# Designing a Minibinder Against Host Attachment Protein

The target is host attachment protein, a bacterial protein. Nothing here was tested in the laboratory: the structures, the contacts and every effect on binding are a model's predictions.

Target sequence: MTALRLCHDAWIVVCDAMKVLFLRNAGDARLPDLRVIERMDAPDSGRTSDQGTDRPGLLQNRSAPASTIEQTDWHDQAKDDFALRIAGRLDQLHREGPASPIVLVAPPRILGSLRRALGPAASASVEAEIAKDLTKHPVHEIERLLTAGR

Starting minibinder sequence: QPPDRSGIYFVTDRLPDGRELYYIEVNFYDDDDDDVFYIRFPVRNRTDATFERLLEAALAILAAR

Predicted structure:
């Protein structure tokens, strides 16, 4: 498929709410060779507070915000926080090399968060967004799915 | 393969910082996931020099389904 030609050195960022793979095409559009450059996992949103519950400085000091119920906001914040980490790392990786094309592959909500979080240079290099979670596939299957035109 | 759930659209997305982003979007149904998904190609505007090329690419993707 000519529209999804993966140029040499293109970044392919494949993520969902749980993890991200930063892939780089060491090949070219005719013979792709996607390699994992970096992998990040989202922190476990239900477990990260184990260490902070009994700290002495916790302080008698905390005034509760006015009336609140925060369950939904908590989960949305964790996803947004992960997208910020992904975007920040992608901004850095993109800045450190030539201005290579970027392809984003993630579920729609994550794509929205990434759009909001990417800096202008990386954002300008995005050539395609694919609203699908491909993180469950081995890299060679991801490569085949992106380049086979099916 | 029927394209009755597929389509090509010009899409605008407005970011909280006031930027507007424009796309050619291919929507289609994925039987494997029983879900609708999309591929978006950013464009600067409707008069972008790459608009016709990206539209042609989107049509080719849709036809391959």
């Amino acid at each position: 498929m000519t529209a999804l030609r993966l140029c040499h050195d293109a970044w392919i960022v494949v993520c969902d709410a749980m993890k991200v793979l930063f892939l780089r095409n060491a090949g070219d559009a005719r013979l792709p060779d996607l390699r994992v450059i970096e992998r990040m996992d989202a922190p476990d949103s239900g477990r990260t507070s184990d260490q902070g519950t009994d700290r002495p400085g916790l302080l008698q000091n905390r005034s509760a915000p006015a009336s609140t119920i925060e369950q939904t906001d908590w989960h949305d914040q964790a996803k947004d926080d992960f997208a910020l980490r992904i975007a920040g790392r992608l901004d850095q990786l993109h800045r450190e090399g030539p201005a290579s094309p970027i392809v984003l592959v993630a579920p729609p909500r994550i794509l929205g968060s990434l759009r909001r979080a990417l800096g202008p240079a990386a954002s300008a290099s995005v050539e395609a967004e694919i609203a699908k979670d491909l993180t469950k596939h081995p890299v060679h299957e991801i490569e085949r799915l992106l380049t086979a035109g099916r | 393969q029927p394209p009755d759930r597929s389509g090509i659209y010009f899409v605008t997305d407005r970011l909280p910082d006031g930027r507007e982003l424009y796309y050619i979007e291919v929507n289609f149904y994925d039987d494997d996931d029983d879900d609708v998904f999309y591929i978006r190609f950013p464009v600067r505007n409707r008069t972008d020099a790459t608009f016709e090329r990206l539209l042609e690419a989107a049509l080719a993707i849709l036809a391959a389904r």

## Strand 1, strand 3 and the helix

The first design carried D13K. Its affinity probably sank below that of the starting sequence, which therefore remained the working design. D13 sits on the binder's first strand, where its negative charge formed a salt bridge with the target's R115. With lysine there, the model could no longer place the residue reliably against the target. The likely reason is charge: lysine and R115 are both positive, so an attraction became a repulsion.

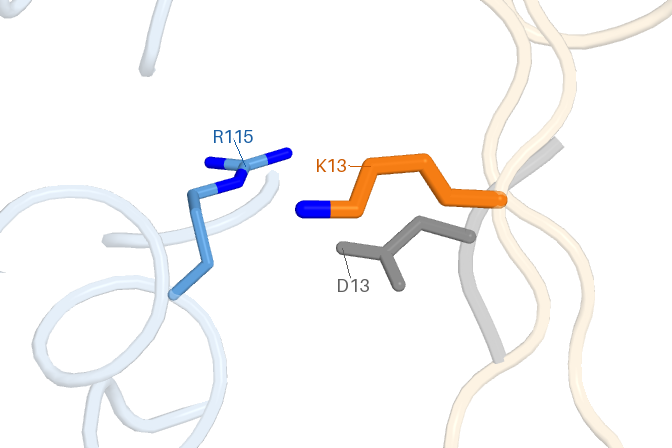
D13K, with the old side chain in gray, the new one in orange and the target's R115 in blue. Here and below, any dashes link polar atoms that lie close in one sampled model; only those that persist from model to model count as bonds in the text.

The next design carried Y38W, on the binder's third strand. The effect of Y38W on binding was predicted to be neutral, and since only predicted gains were carried forward, Y38 stayed. The tyrosine had rested against the target's L111 and A131, while its backbone hydrogen-bonded to the backbone of A131. The tryptophan kept all of this and also reached P108 and E129. Probably one large aromatic ring simply did the work of another, with the additional contacts adding little.

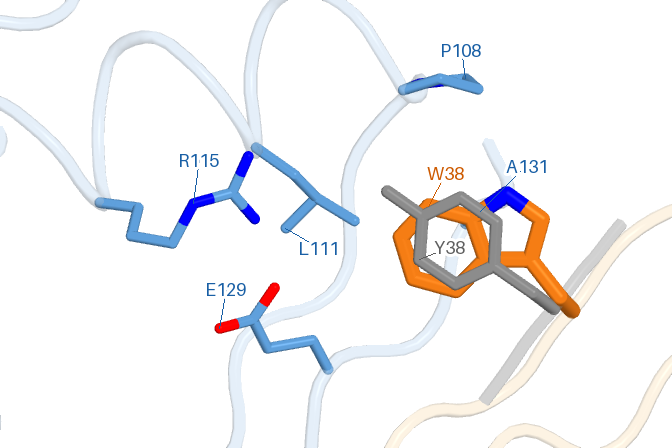
Y38W beside the target's P108, L111, R115, E129 and A131.

F41Y came next, also on strand 3. This variant binds the target about as well as the working design, probably, and it was not carried forward. F41 had sat against the target's A3 and A128; Y41 kept A128 but lost A3. Elsewhere, the binder's F37 settled against A131, and the binder's Y23 lost its hydrogen bond to R115. The two side chains share an aromatic ring and differ by one hydroxyl, which may be why so little changed.

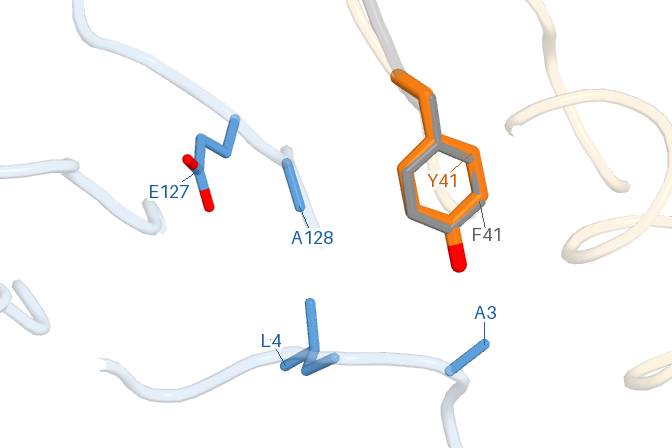
F41Y beside the target's A3, L4, E127 and A128.

The following design carried A64W, near the end of the binder's helix. Think of A64W as a neutral edit for binding, as far as the model can tell; the alanine was retained. A64 had no steady contact with the target, and the much larger tryptophan made only light contact with the target's A148 and G149. Size alone probably gains little at a position with so little target surface within reach.

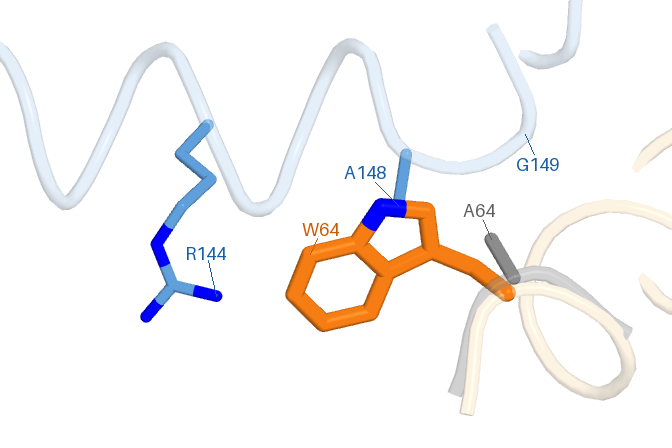
A64W beside the target's R144, A148 and G149, with the old binder laid onto the new pose.

## Strands 1 to 3 around R115

Three replacements on strand 3 were then made together: F37Y + I39V + R40Q. In comparison to the working design, this binder showed a predicted loss of affinity for the target, and all three were dropped. Before the change, F37 lightly met the target's A131, and I39 rested against I130. R40 paired its backbone with that of E129, although its positive side chain lay near the equally positive R115. Afterward, none of the three residues had a dependable position at the interface. Glutamine removes the like charge near R115, so that feature cannot explain the loss, and the trial does not show which replacement was responsible.

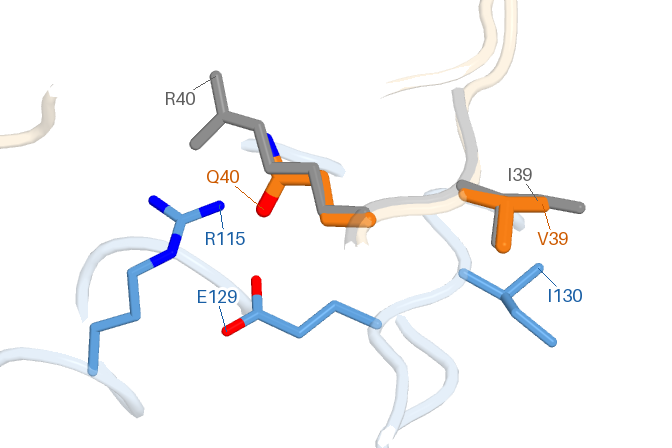
R40Q and I39V beside the target's R115, E129 and I130, with the variant laid onto the earlier design's pose.

The next design carried R19L, on strand 2. Its affinity probably fell below that of the working design, so R19 stayed. The arginine had made slight contact with the target's R115, L118 and S123, whereas the leucine had no reliably modelled contact. A plausible reason is that leucine has neither the length nor the polar end that arginine can offer to this partly polar patch.

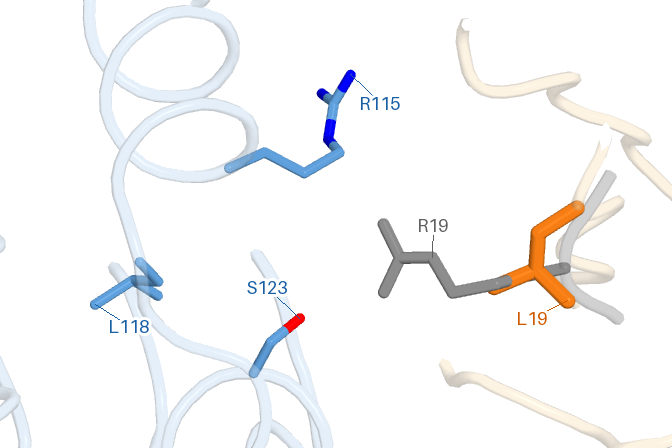
R19L beside the target's R115, L118 and S123.

Position 13 was then revisited with D13P. The effect of D13P on binding was predicted to be detrimental, and the aspartate was kept. Its salt bridge with the target's R115 was gone, and the proline had no trustworthy placement in the model. Proline carries no charge, so it has nothing with which to replace that attraction.

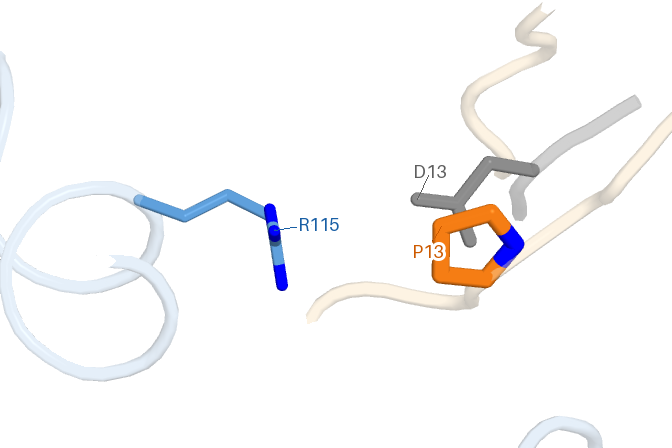
D13P beside the target's R115.

A60S was a small replacement on the helix. This variant binds the target about equally well, probably, and the working design did not change. A60 had no steady contact with the target, and S60 only grazed the target's M1. Adding a single hydroxyl at the margin of the interface probably offers little to gain or lose.

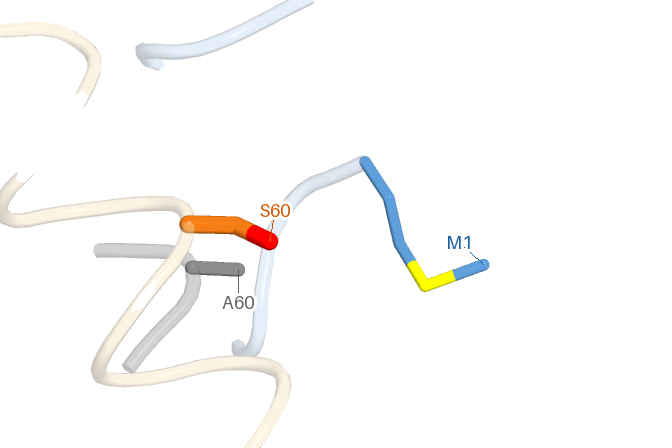
A60S beside the target's M1.

R19D returned to strand 2. Think of R19D as a predicted downgrade to binding; the arginine stayed once more. Its light contacts with the target's R115, L118 and S123 were not replaced by any that the model placed with confidence. Aspartate's negative charge might have been expected to suit R115, so charge alone does not account for the result. Aspartate is, however, much shorter than arginine, and lost reach is a reason that fits R19L as well.

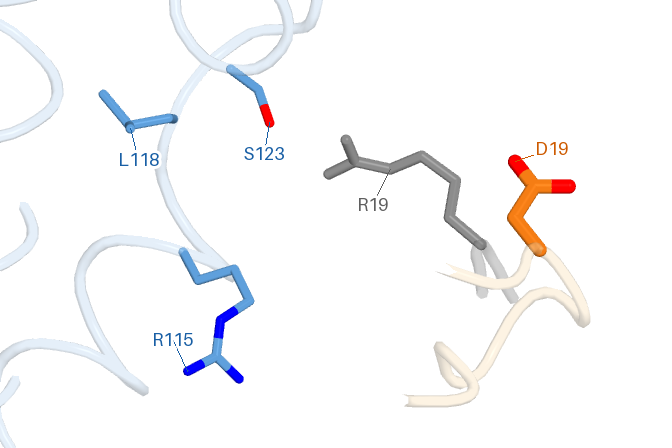
R19D beside the target's R115, L118 and S123.

The next design carried D30Q, also on strand 2. In comparison to the working design, it showed no predicted change in affinity for the target, and D30 was retained. Neither the aspartate nor the glutamine had a steady contact with the target, which fits a replacement that made little difference in this version of the binder.

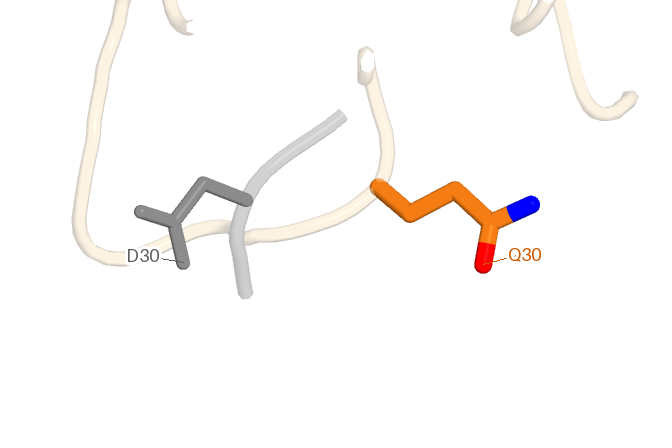
D30Q, with the old binder laid onto the new pose and no target residue close enough to be drawn.

Y38F took the tyrosine on strand 3 to its closest relative. The variant's affinity probably dropped below that of the working design, so Y38 remained. The tyrosine had rested against the target's L111 and A131 and paired its backbone with that of A131; the phenylalanine had no confidently modelled contacts. Only a hydroxyl was removed, yet no contact from that hydroxyl had been modelled, so the contacts do not explain the loss. Nor is the hydroxyl strictly required, since Y38W was predicted to hold level without it.

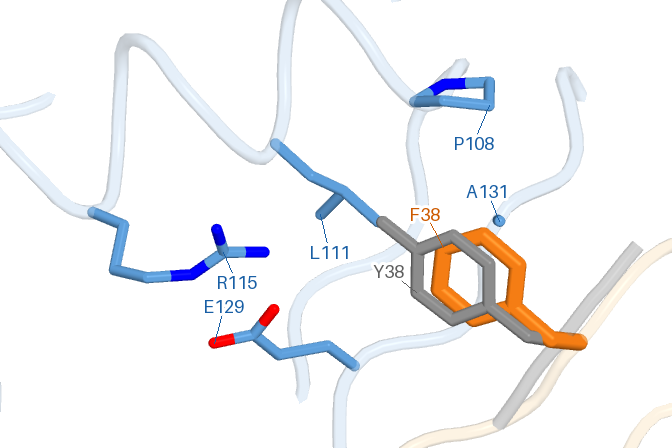
Y38F beside the target's P108, L111, R115, E129 and A131.

## The far end of strand 3 and its neighbors

The next design carried P42R, toward the end of strand 3. The effect of P42R on binding was predicted to be favorable, and the design with R42 became the working design. P42 had rested against the target's V126 and E127. R42 kept both contacts, while its side chain added a hydrogen bond to the backbone of S123 and its own backbone paired with that of E127. Nearby, the binder's Y23 exchanged its hydrogen bond to R115 for contact with E129. The long, polar arginine side chain probably helps because it can reach a hydrogen-bonding partner that proline cannot.

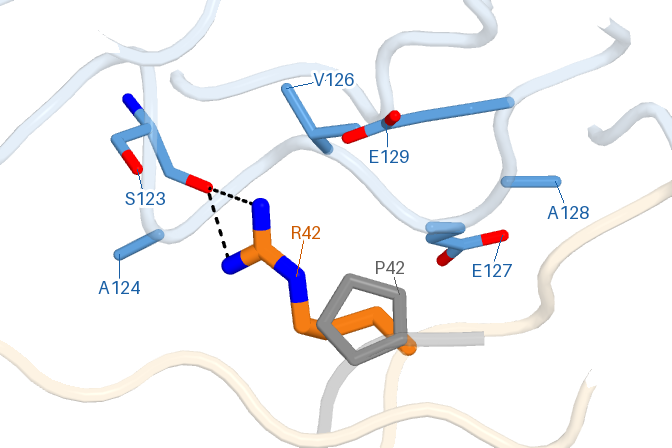
P42R beside the target's S123, A124, V126, E127, A128 and E129.

Y23N followed, on strand 2 of the new working design. This variant binds the target about equally well, probably, and Y23 was kept. The tyrosine had both touched and hydrogen-bonded to the target's E129, while the asparagine made no steady contact. Around it, the binder's L21 moved against R115. R42 gave up its hydrogen bond to the backbone of S123 and formed a salt bridge with E129, though it also came near the like-charged R115. That new salt bridge may have compensated for the lost tyrosine.

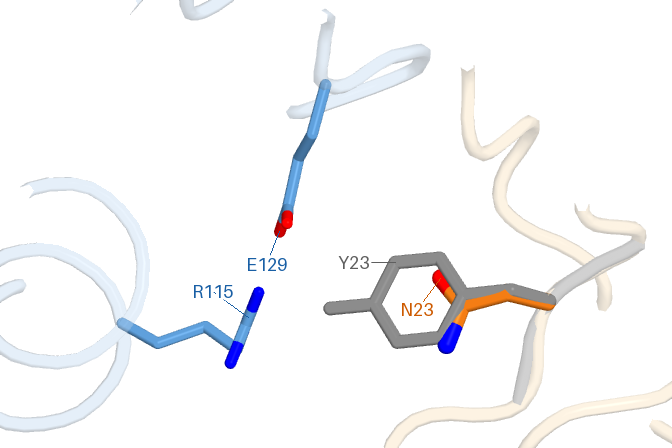
Y23N beside the target's R115 and E129.

Three adjacent residues on strand 3 then changed together: I39R + R40H + F41Y. Think of this combination as a severe downgrade to binding, by the model's estimate; none of it was carried forward. I39 had rested against the target's I130, F41 against A3 and L4, and R40 had paired its backbone with that of E129. All three lost their dependable placement. Putting a charged arginine where isoleucine had met another isoleucine is a plausible contributor, but the trial does not isolate it. F41Y looked neutral alone, although that was in the starting design.

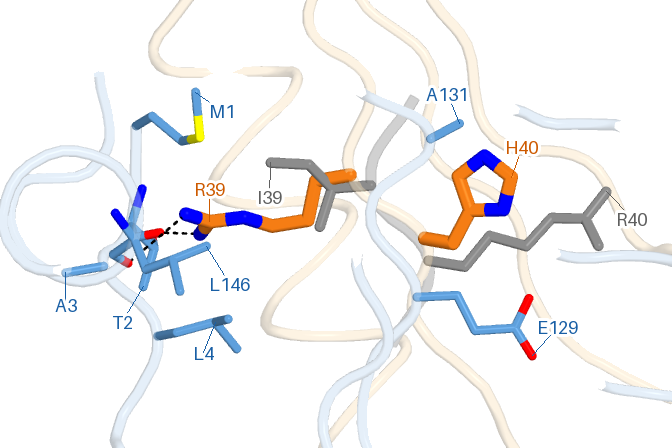
R40H and I39R beside the target's M1, T2, A3, L4, E129, A131 and L146.

The same stretch was altered again with R40D + F41L + R42N. In comparison to the working design, this binder showed a large predicted loss of affinity for the target, and the original three residues stayed. R40's backbone pairing with E129, F41's contacts with A3 and L4, and R42's several contacts with S123, V126 and E127 were no longer reliably modelled. Asparagine is much shorter than arginine, so lost reach at position 42 may have contributed, but the three effects cannot be separated.

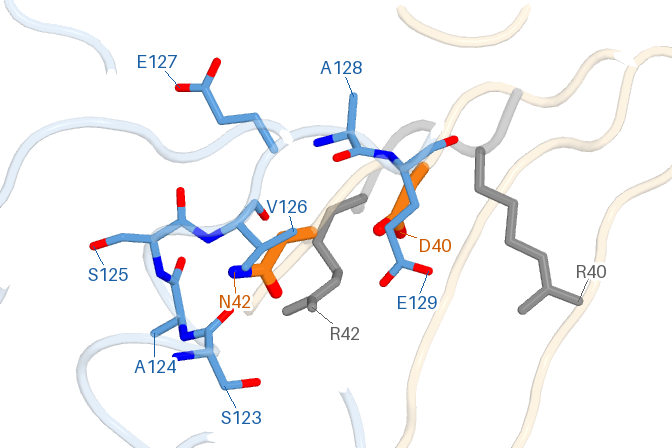
R42N and R40D beside the target's S123, A124, S125, V126, E127, A128 and E129, with the variant laid onto the earlier design's pose.

The next design combined R19N + F37V + R42N across strands 2 and 3. Its affinity probably sank far below that of the working design, which was left as it was. In that design, R19's side chain hydrogen-bonded to S123 and to the backbone of L118, F37 lightly met A131 and K132, and R42 held S123, V126 and E127. None of the replacements had a trustworthy position. Two long arginines became short asparagines, which may have cost reach at both places, though the share owed to each replacement is unknown.

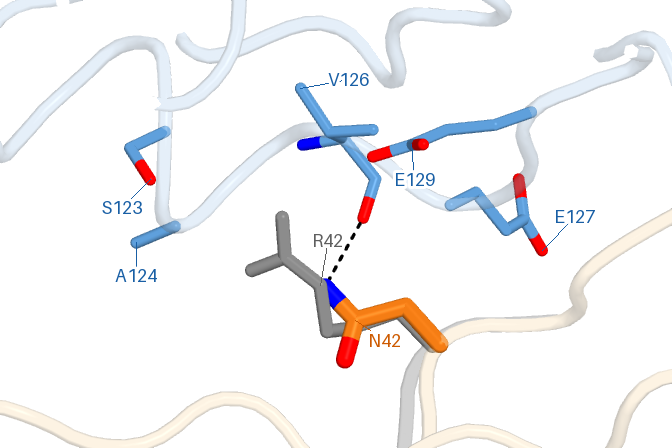
R42N beside the target's S123, A124, V126, E127 and E129.

## Strand 3 again, then strand 1 and the helix

I39V was now tried alone. The effect of I39V on binding was predicted to be neutral, and the isoleucine stayed. V39 kept the contact with the target's I130 and added one with M1. Valine is slightly smaller but equally nonpolar, which probably suits the same greasy surface. The result also makes I39V a less likely culprit in the earlier losing trio, although that test was made before P42R.

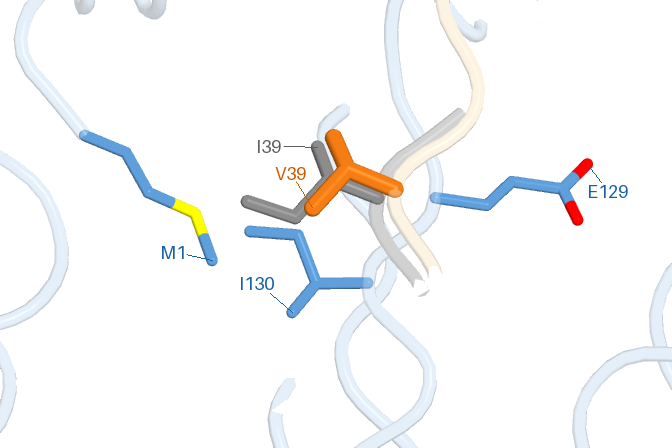
I39V beside the target's M1, E129 and I130.

The next design carried F10Y, on strand 1. This variant binds the target better, probably, and it became the working design. Neither the phenylalanine nor the tyrosine had a steady contact with the target, so the contacts do not explain the gain.

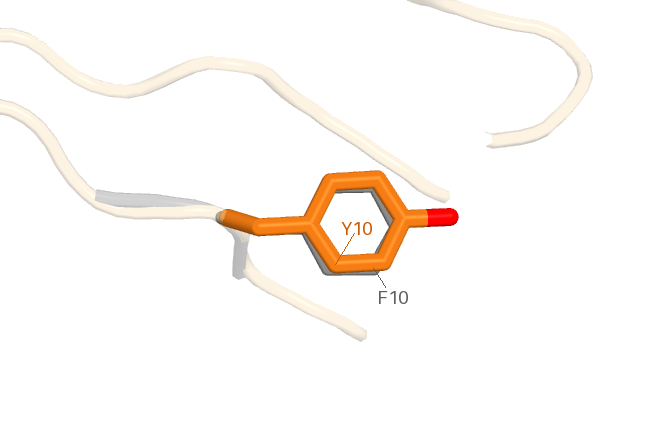
F10Y, with no target residue close enough to be drawn.

Three separated positions then changed together: D13E + F37V + A60R. Think of this combination as a predicted upgrade to binding; all three were carried forward. E13 kept the salt bridge with the target's R115 and also rested against it. V37 exchanged contact with A131 for contact with K132, while R60 only lightly met M1. Elsewhere, the binder's D30 gained a salt bridge with K132, and R42 lost its contact with V126. Glutamate keeps aspartate's charge on a slightly longer side chain, which may help at R115, but the trial cannot divide the gain among the three.

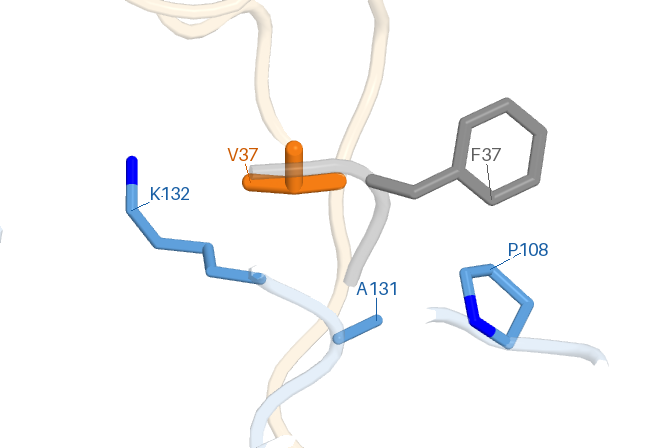
F37V beside the target's P108, A131 and K132.

## The assembled interface

That last design was the best overall, and its affinity is predicted to be far above that of the starting sequence. It differs by F10Y, D13E, F37V, P42R and A60R.

Final minibinder sequence: QPPDRSGIYYVTERLPDGRELYYIEVNFYDDDDDDVVYIRFRVRNRTDATFERLLEAALRILAAR

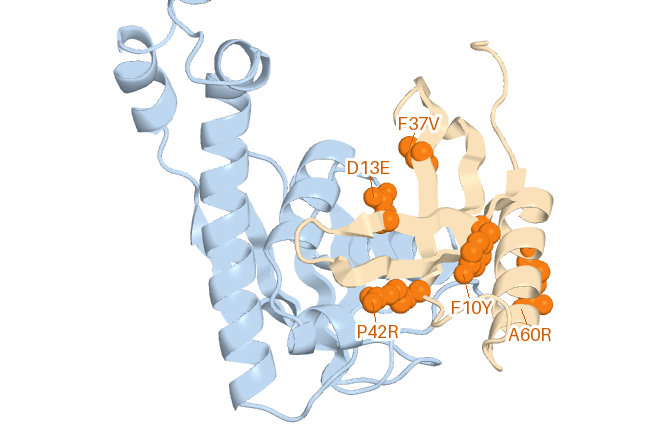
The whole final complex, with the target in pale blue, the binder in pale orange and the side chains that differ from the start as orange spheres.

## What this target wants from a binder

The predictions favor a negative side chain at binder position 13, facing the target's R115. Lysine and proline both lost there, while glutamate appeared in a winning combination. In the final model, the binder's D30 and D33 make similar salt bridges with K132. D33 was never varied, and D30Q looked neutral before that bridge appeared.

Positions 19 and 42 favor long, polar arginines that can reach the region around S123. Leucine and aspartate each lost at 19, and arginine improved on proline at 42. Asparagine failed at both positions, but only within combinations, so its own cost is uncertain.

Along strand 3, position 38 favors tyrosine or tryptophan over phenylalanine, for reasons the contacts leave open. Position 39 favors a nonpolar isoleucine or valine against I130; a charged arginine there is best avoided, though it was tested only in company. Position 41 accepts phenylalanine or tyrosine near A3 and A128, and leucine there remains unproven. R40 is worth keeping despite its closeness to R115, because every combination that replaced it lost, though none tested it alone. Position 37 is unresolved, since valine appeared in both a losing and a winning combination.

Positions 23, 60 and 64 look tolerant in the versions tested, so they are less promising places to seek large gains. F10Y is a reminder that a predicted improvement can arise away from the target, without any contact to explain it.